# Editing a minibinder against NusG

The binder covers a surface of NusG where a β-sheet and its neighbouring loops present aromatic and aliphatic side chains, flanked by a short helix bearing two glutamates. The target is the transcription termination/antitermination protein from Bacillota, possibly just one domain of it, and the binder is a helical miniprotein of 72 residues. Every structure and binding outcome here is a computed prediction, not a measurement.

Target sequence: MADSAKWYVIHTYSGYENKVANNIETVVENRQMQDQILEVKIPMETVTEIKDNKKRDVERKVFPGYVLVKLAVDVEDGEYVMSDDTWYVIRNTRGVTGFVGPESKPIPLSDEEVLALGVEKRQVEVAYQVGDLVNIIDGPFGDFSGVVEEIDPDKDLVRVTISMFGRETPVEFALDQVELAVD

Starting binder: SKLPREARDILFLAMIAFIAAIGFDNEEGRKKFEKYLKYLEKYLPPEDIEELRRLFESGDKKAMKEFMRKLL

Structure prediction before any mutation:
Amino acid sequence: MADSAKWYVIHTYSGYENKVANNIETVVENRQMQDQILEVKIPMETVTEIKDNKKRDVERKVFPGYVLVKLAVDVEDGEYVMSDDTWYVIRNTRGVTGFVGPESKPIPLSDEEVLALGVEKRQVEVAYQVGDLVNIIDGPFGDFSGVVEEIDPDKDLVRVTISMFGRETPVEFALDQVELAVD
Amino acid sequence: SKLPREARDILFLAMIAFIAAIGFDNEEGRKKFEKYLKYLEKYLPPEDIEELRRLFESGDKKAMKEFMRKLL
Repeated sequence: MADSAKWYVIHTYSGYENKVANNIETVVENRQMQDQILEVKIPMETVTEIKDNKKRDVERKVFPGYVLVKLAVDVEDGEYVMSDDTWYVIRNTRGVTGFVGPESKPIPLSDEEVLALGVEKRQVEVAYQVGDLVNIIDGPFGDFSGVVEEIDPDKDLVRVTISMFGRETPVEFALDQVELAVD
Repeated sequence: SKLPREARDILFLAMIAFIAAIGFDNEEGRKKFEKYLKYLEKYLPPEDIEELRRLFESGDKKAMKEFMRKLL
């Protein structure tokens, strides 16, 4: 198993993005390459459109003809290197015209680029869990304590029930405004 | 518009670098974007390269996306 995983961009014929993604998934299953070709995604964005005077969110491709693949890689001479088998399988998948990069050299996306495209969500690790007693670090509720009700890392929110003026009140905070209470 | 595939590939990478650069206030993304603009000089007229630079400095994601789509 390789030491790292990186996202790469491949080019496809326009309109072939879903077919290419499905074909890659089929090849991965048929060749048992799940340890080398980890994920395939089509970069999408949500746009709001108005239809019949109603707002609706619609997904569309960011750029037609591009598909993202997460590949197992090794580090050689300070560079990320995919196996020859992985390179060959992807390059020869029907509808793939090649890897994206200057001079057709595959260029891995940085962590920031991956997050910016929304293909992976930031993993926010906090020291507390639902049910824990926590302290509020700052803001108007600074020095209050409460019990964690819900953690939503995707929204950077934690809901804490605090006791205020004899009433239990749920309040939302940023994940970093809350810390596990010290025993 | 009929940019060759090589230019379209680099434009896509430049858009990703831009979004990452403004989302994370990232000097590495600025350097990547300029590197990609250098490659694009072979395919785009100087006024388009300067507009891409201007749009990068503005930080306007919508305007950048719309301009890049016009180049496709």

Helix 1 of the binder supplies most of the starting interface. Its R5, R8 and D9 meet the target's sheet around Y66 and T97, its F12 and M15 lie against target F63, and its I16, I19, A20 and F24 follow the target helix from E112 to L117. Binder helix 2 adds a salt bridge to target E113, while helix 4 reaches target E45 and F63. Each edit is made to the running best binder and judged against it.

## Round 1: D9A

Assuming the binder acquires D9A, the complex is predicted to be less stable. In helix 1, D9 hydrogen-bonds to target Y66 through both side chain and backbone, and rests against Y66 and V100. Alanine has no carboxylate to offer, which may be the cause, but the model cannot place this variant reliably enough to show which contacts survive.

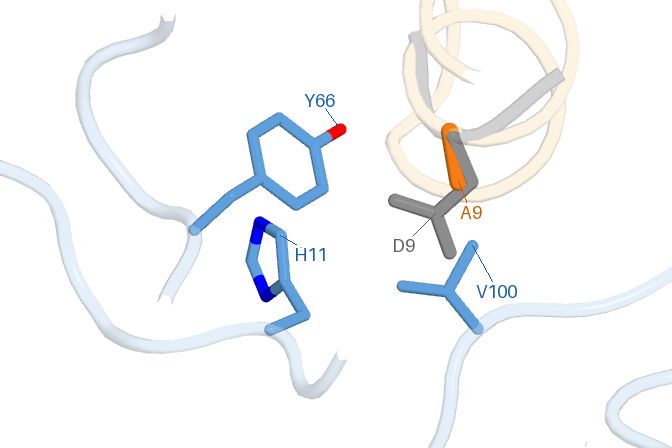
D9A near target H11, Y66 and V100, with the old side chain in gray, the new one in orange and target residues in blue. Here and below, any dashes link polar atoms that lie close in one sampled model; the discussion ignores those that don't recur across predictions.

## Round 2: I10V

For I10V, the predicted binding outlook is neutral. Neither isoleucine nor valine at this helix 1 position keeps a consistent contact with the target, so a methyl group probably matters little. Elsewhere, binder F24 picks up target A116 and binder D9 loses its packing against Y66. The starting design remains the running best.

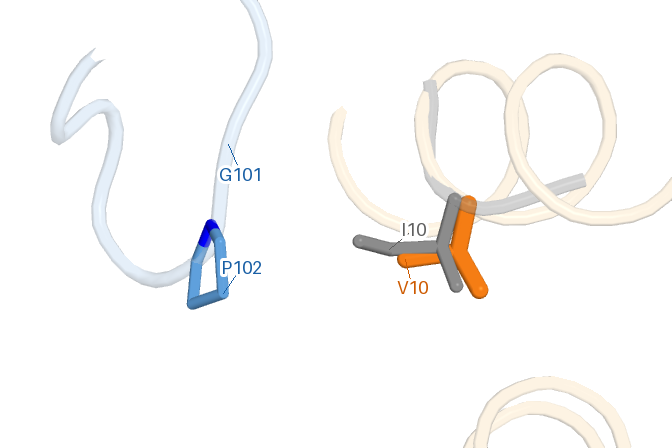
I10V beside target G101 and P102.

## Round 3: D9F

The binder is changed by D9F, and what follows is weaker predicted binding. The ring lies against target H11, Y66 and V100, but both hydrogen bonds to Y66 disappear. Binder R5 also loses its packing on H11 and its hydrogen bond to the T97 side chain, although binder E6 reaches P102. The added packing apparently cannot replace the polar contacts.

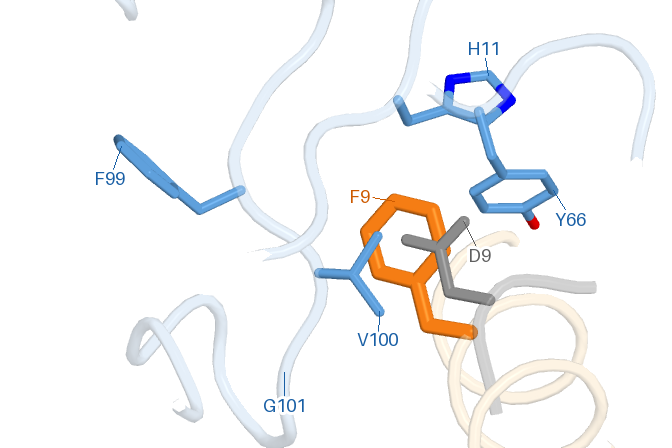
D9F among target H11, Y66, F99 and V100.

## Round 4: L13F

The computed verdict on L13F is a loss. Leucine at this helix 1 position touches target V100, and phenylalanine extends to L109 as well. However, binder D9 stops packing against Y66, and binder R69 loses its salt bridge to E45. The rigid ring may be shifting how the binder sits.

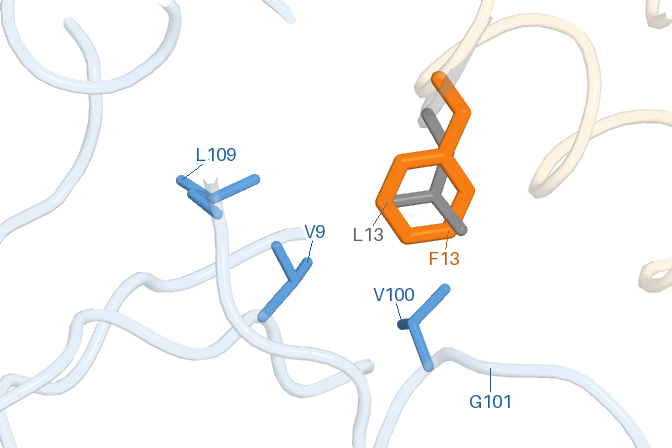
L13F with target V9, V100, G101 and L109.

## Round 5: I16Y

With I16Y in place, we expect a less stable complex. I16 projects from helix 1 onto E113 and L117 of the target helix. Tyrosine keeps L117, gives up E113 and reaches target V62 and A116 instead. I suspect that the space between the two helices suits a large, hydroxyl-tipped ring poorly.

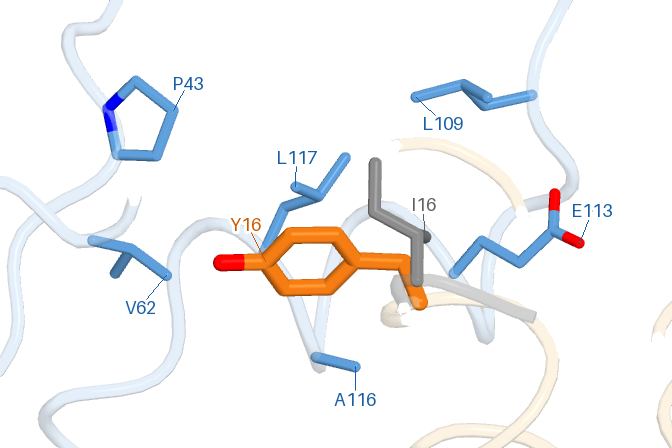
I16Y amid target V62, E113, A116 and L117.

## Round 6: I19V

The modelled outlook for I19V is little change in binding. Both β-branched side chains reach from helix 1 to target A116, so isoleucine's extra methyl seems dispensable. The edit is not kept.

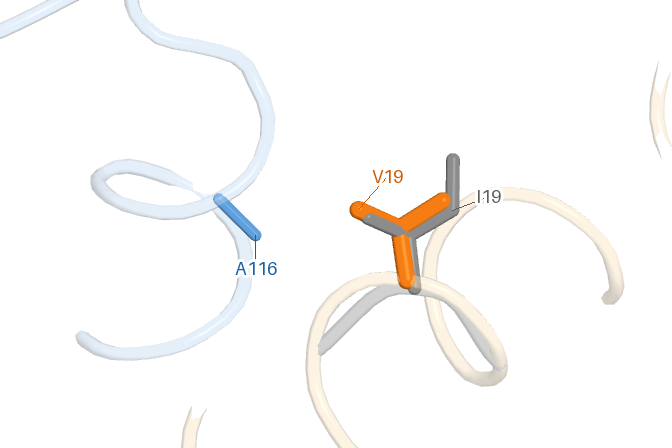
I19V opposite target A116.

## Round 7: I19M

Changing the same position by I19M enhances predicted binding. Target A116 is the only partner before and after, so the contacts alone do not explain the gain. An unbranched, flexible chain may settle more comfortably over the small alanine. I19M becomes part of the running best.

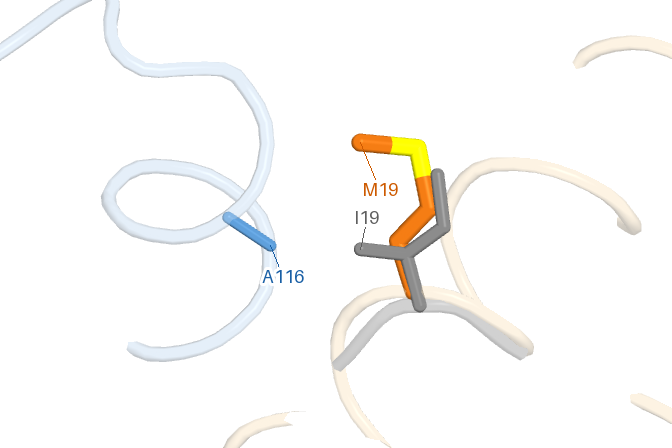
I19M opposite target A116.

## Round 8: G29E

For G29E, the computed verdict is a gain. The glycine in helix 2 has no regular partner, whereas glutamate hydrogen-bonds to target S110 and leans on E113. Binder N26, in the preceding loop, now touches and hydrogen-bonds to target E112.

There are apparent costs: the new carboxylate sits near the negative charges of E112 and E113, and the binder loses the packing of R5 on T97 and of I16 on L109, along with the R69 salt bridge to E45. The new hydrogen bonds may outweigh these, and replacing glycine may also steady the helix. G29E is carried forward with I19M.

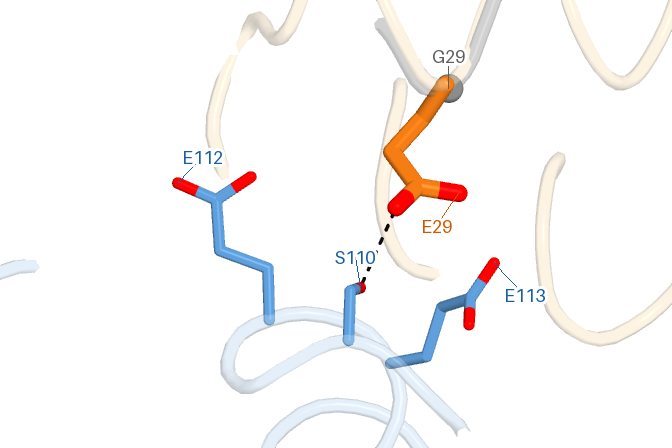
G29E near target S110, E112 and E113.

## Round 9: K65M

If the binder takes on K65M, the complex is predicted to be about as stable as before. This helix 4 position trades a salt bridge with target E45 for nonpolar contact with V62. Binder R69 pairs with E45 again, which plausibly compensates. Lysine stays.

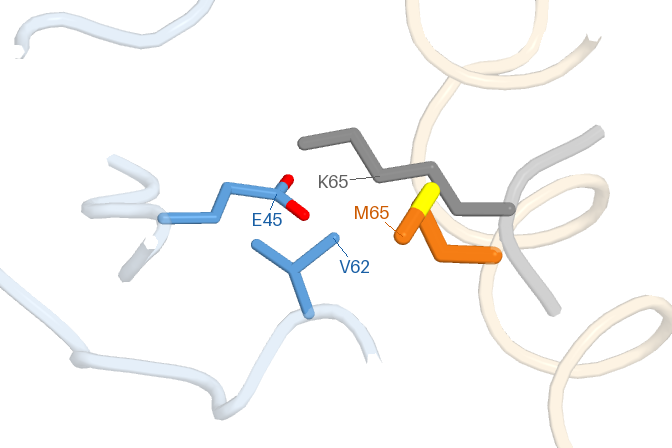
K65M with target E45 and V62.

## Round 10: M19Q

The binding outlook for M19Q is computed to be neutral. Glutamine only grazes target A116, where methionine rests against it. That it fares about as well suggests that a long, unbranched shape counts for more here than hydrophobicity. The running best keeps methionine.

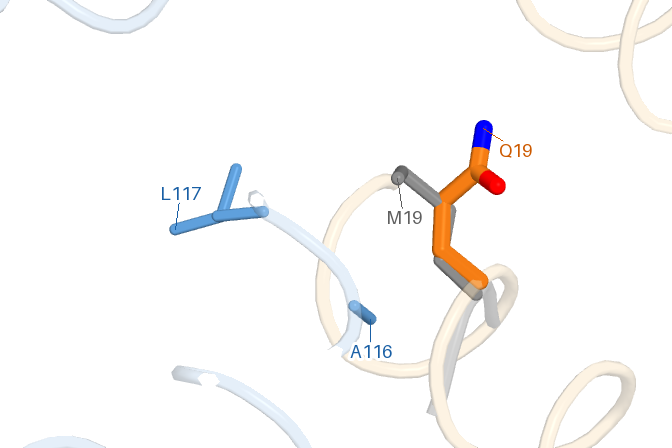
M19Q beside target A116 and L117.

## Round 11: D9T

The binder receives D9T, and predicted binding is severely impaired. Threonine still touches target V100, but loses the packing and both hydrogen bonds with Y66; binder R69 also comes away from target R60. A short hydroxyl-bearing side chain seems no substitute for the carboxylate, and β-branching may strain the helix. Small, aromatic and polar replacements for D9 have now all fared worse.

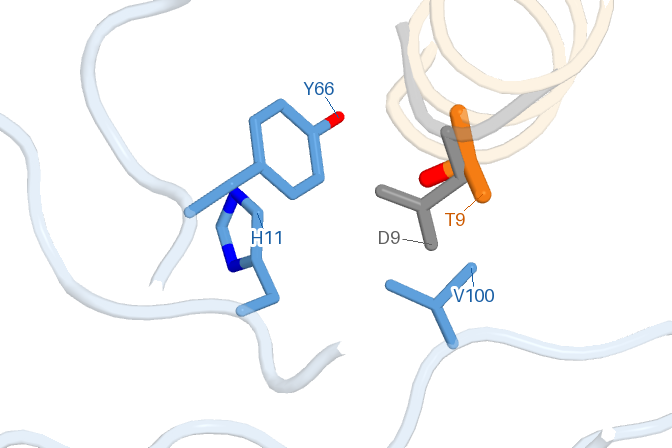
D9T near target H11, Y66 and V100.

## Round 12: L13Y

On L13Y, the prediction comes back as a loss. Tyrosine keeps target V100, adds V9 and L109, and hydrogen-bonds to the V100 backbone, while binder L11 loses its contact with target F63. The richer local contacts do not account for the result. As with phenylalanine, a ring here may disturb the fit elsewhere.

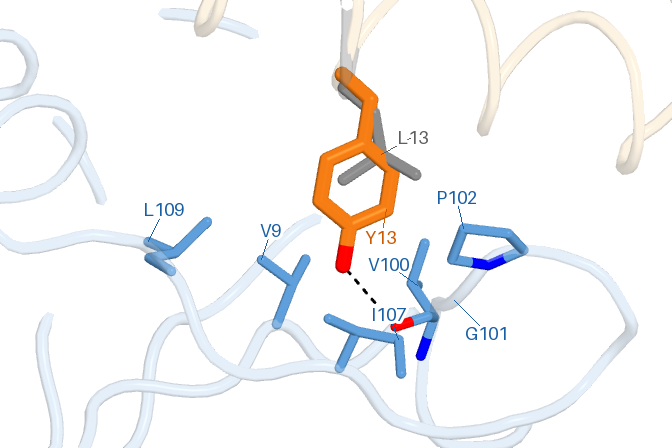
L13Y among target V9, V100, I107 and L109.

## Round 13: I16V

Assuming the binder acquires I16V, the modelled complex is more stable. Valine touches the same target residues as isoleucine, E113 and L117, so no new contact explains it. Taken with I16Y, the result suggests a tight spot where a smaller side chain lets the helices sit together more easily. I16V joins I19M/G29E in the running best.

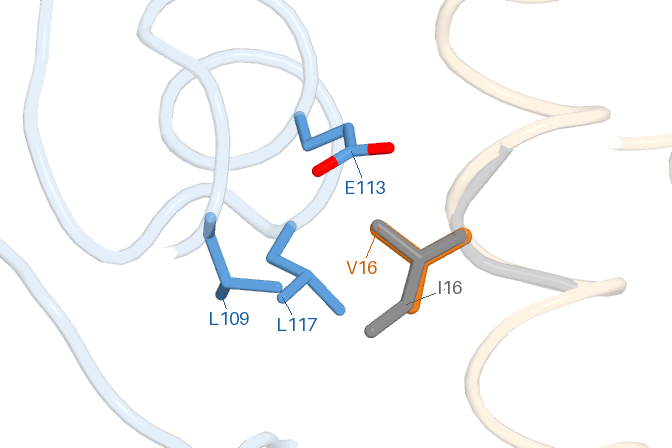
I16V with target L109, E113 and L117.

## Round 14: M68H

The predicted outlook for M68H is unchanged binding. Histidine, like methionine, reaches from helix 4 to target F63. Other contacts reshuffle: binder I10 and M19 gain P102 and F63 respectively, binder L11 and L13 lose F63 and I107, and R5 drops a hydrogen bond to the target's F99 backbone. The changes seem to balance, and methionine is retained.

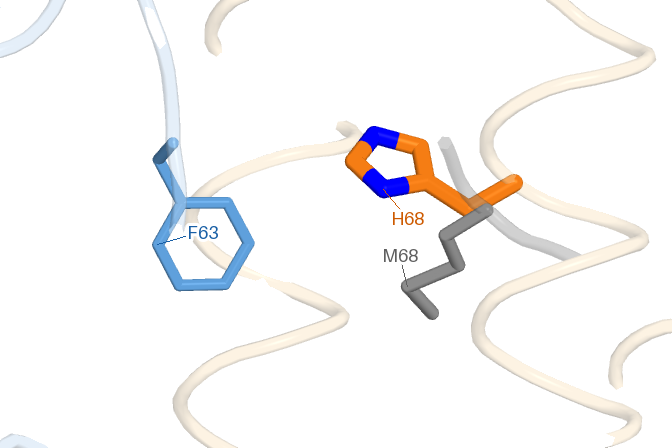
M68H against target F63.

## Round 15: L72V

The binder is changed by L72V, with no net effect on predicted binding. This C-terminal residue lies beyond helix 4, and the shorter valine still reaches target F63, which is probably all the position requires. Leucine remains.

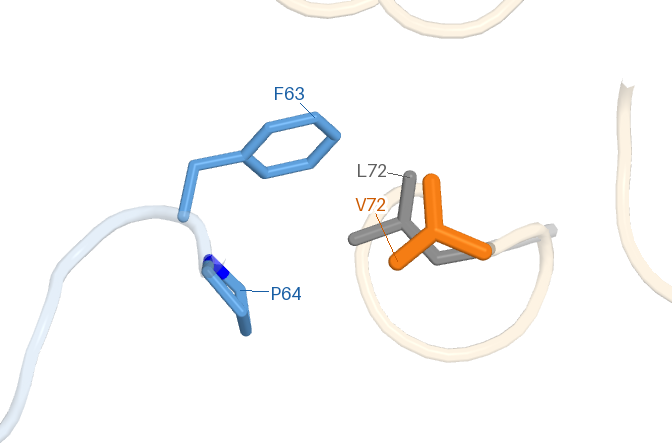
L72V beside target F63 and P64.

## Round 16: P45S

The computed verdict on P45S is neutral. Neither residue at this binder loop position engages the target, and any flexibility gained by removing proline appears unimportant to the interface. The edit is not carried forward.

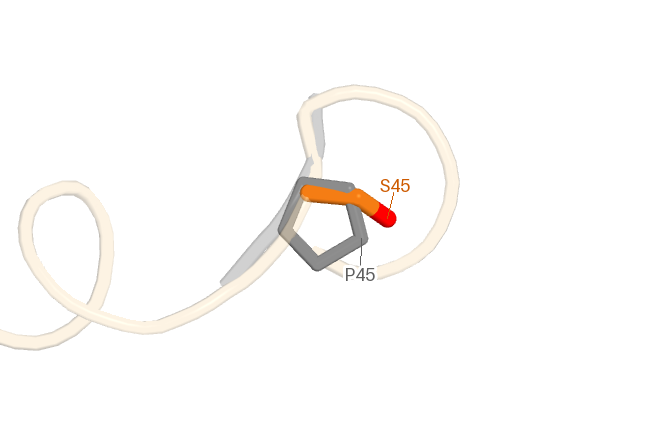
P45S, with no target residue near enough to draw.

## Round 17: F12Y

Given F12Y, the complex is expected to be about equally stable. Either ring extends from helix 1 onto target V9, F63 and Y66, so there seems to be room for a hydroxyl but no reward for it. Binder R69 gains contact with F63 as binder L11 loses it, and L13 leaves target I107. Phenylalanine stays.

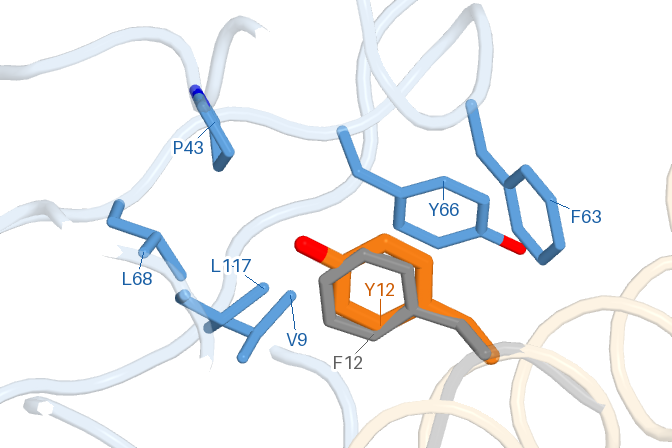
F12Y surrounded by target V9, F63, Y66 and L68.

## Round 18: L11W

For L11W, the predicted binding outlook is negative. Leucine in helix 1 touches target F63, whereas tryptophan finds no lasting partner. Binder M15 also loses V62, L72 loses F63, and E66 loses its salt bridge to target R60, though R69 regains one with E45. The bulky indole probably unsettles the way helices 1 and 4 enclose the target's F63 loop.

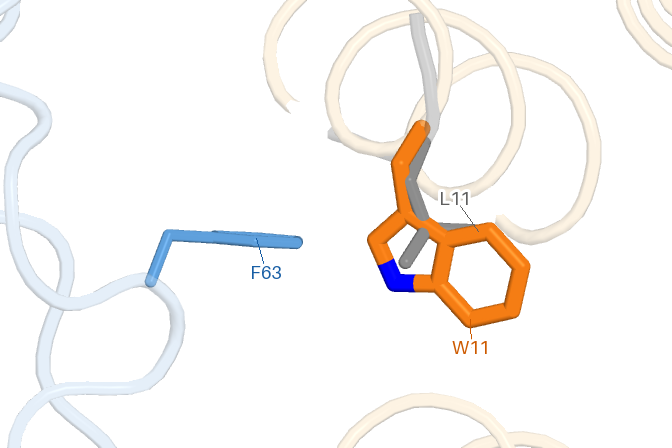
L11W near target F63.

## The overall best: I16V/I19M/G29E

The best design combines three edits, each a predicted gain when it is added. Its predicted binding is far better than that of the starting design, and its interface is modelled with confidence.

Final binder: SKLPREARDILFLAMVAFMAAIGFDNEEERKKFEKYLKYLEKYLPPEDIEELRRLFESGDKKAMKEFMRKLL

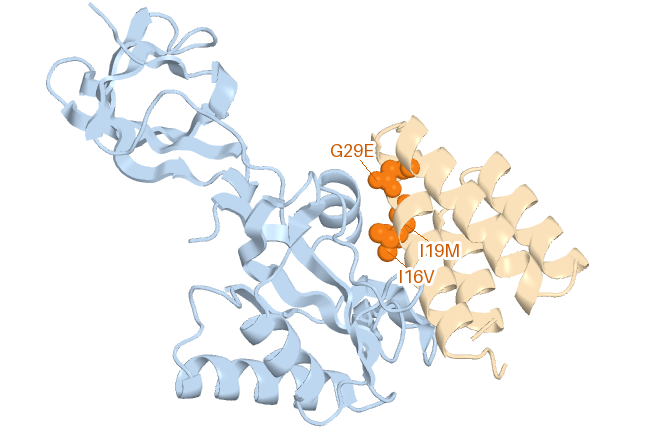
The whole final complex, with the target in pale blue, the binder in pale orange and the side chains of I16V/I19M/G29E as orange spheres.

## What this NusG surface wants

At the target's sheet, the predictions favor aspartate at binder position 9, hydrogen-bonded to Y66; alanine, phenylalanine and especially threonine all do worse. Beside it, binder R5 bonds to the target backbone from T97 to F99, although no edit tests its contribution.

In the hydrophobic centre, they accept either phenylalanine or tyrosine at position 12, against target V9, F63 and Y66. Binder L11, M15, M68 and L72 complete the enclosure of F63, with histidine tolerated at 68 and valine at 72. Leucine is preferred at 11 and 13, and compact valine at 16. Every aromatic tried at those three positions lowers predicted binding, even when it adds contacts, so rings are best avoided there.

Along the target helix, the predictions favor a long, unbranched side chain at 19, over A116, and glutamate rather than glycine at 29, where it can hydrogen-bond to target S110 despite the acidic neighbours. The salt bridge from binder K65 looks replaceable, at least while R69 can take over target E45. Overall, they favor a binder that keeps its polar anchor on Y66, keeps the aliphatic positions of helix 1 free of extra bulk and adds hydrogen bonds at the rim.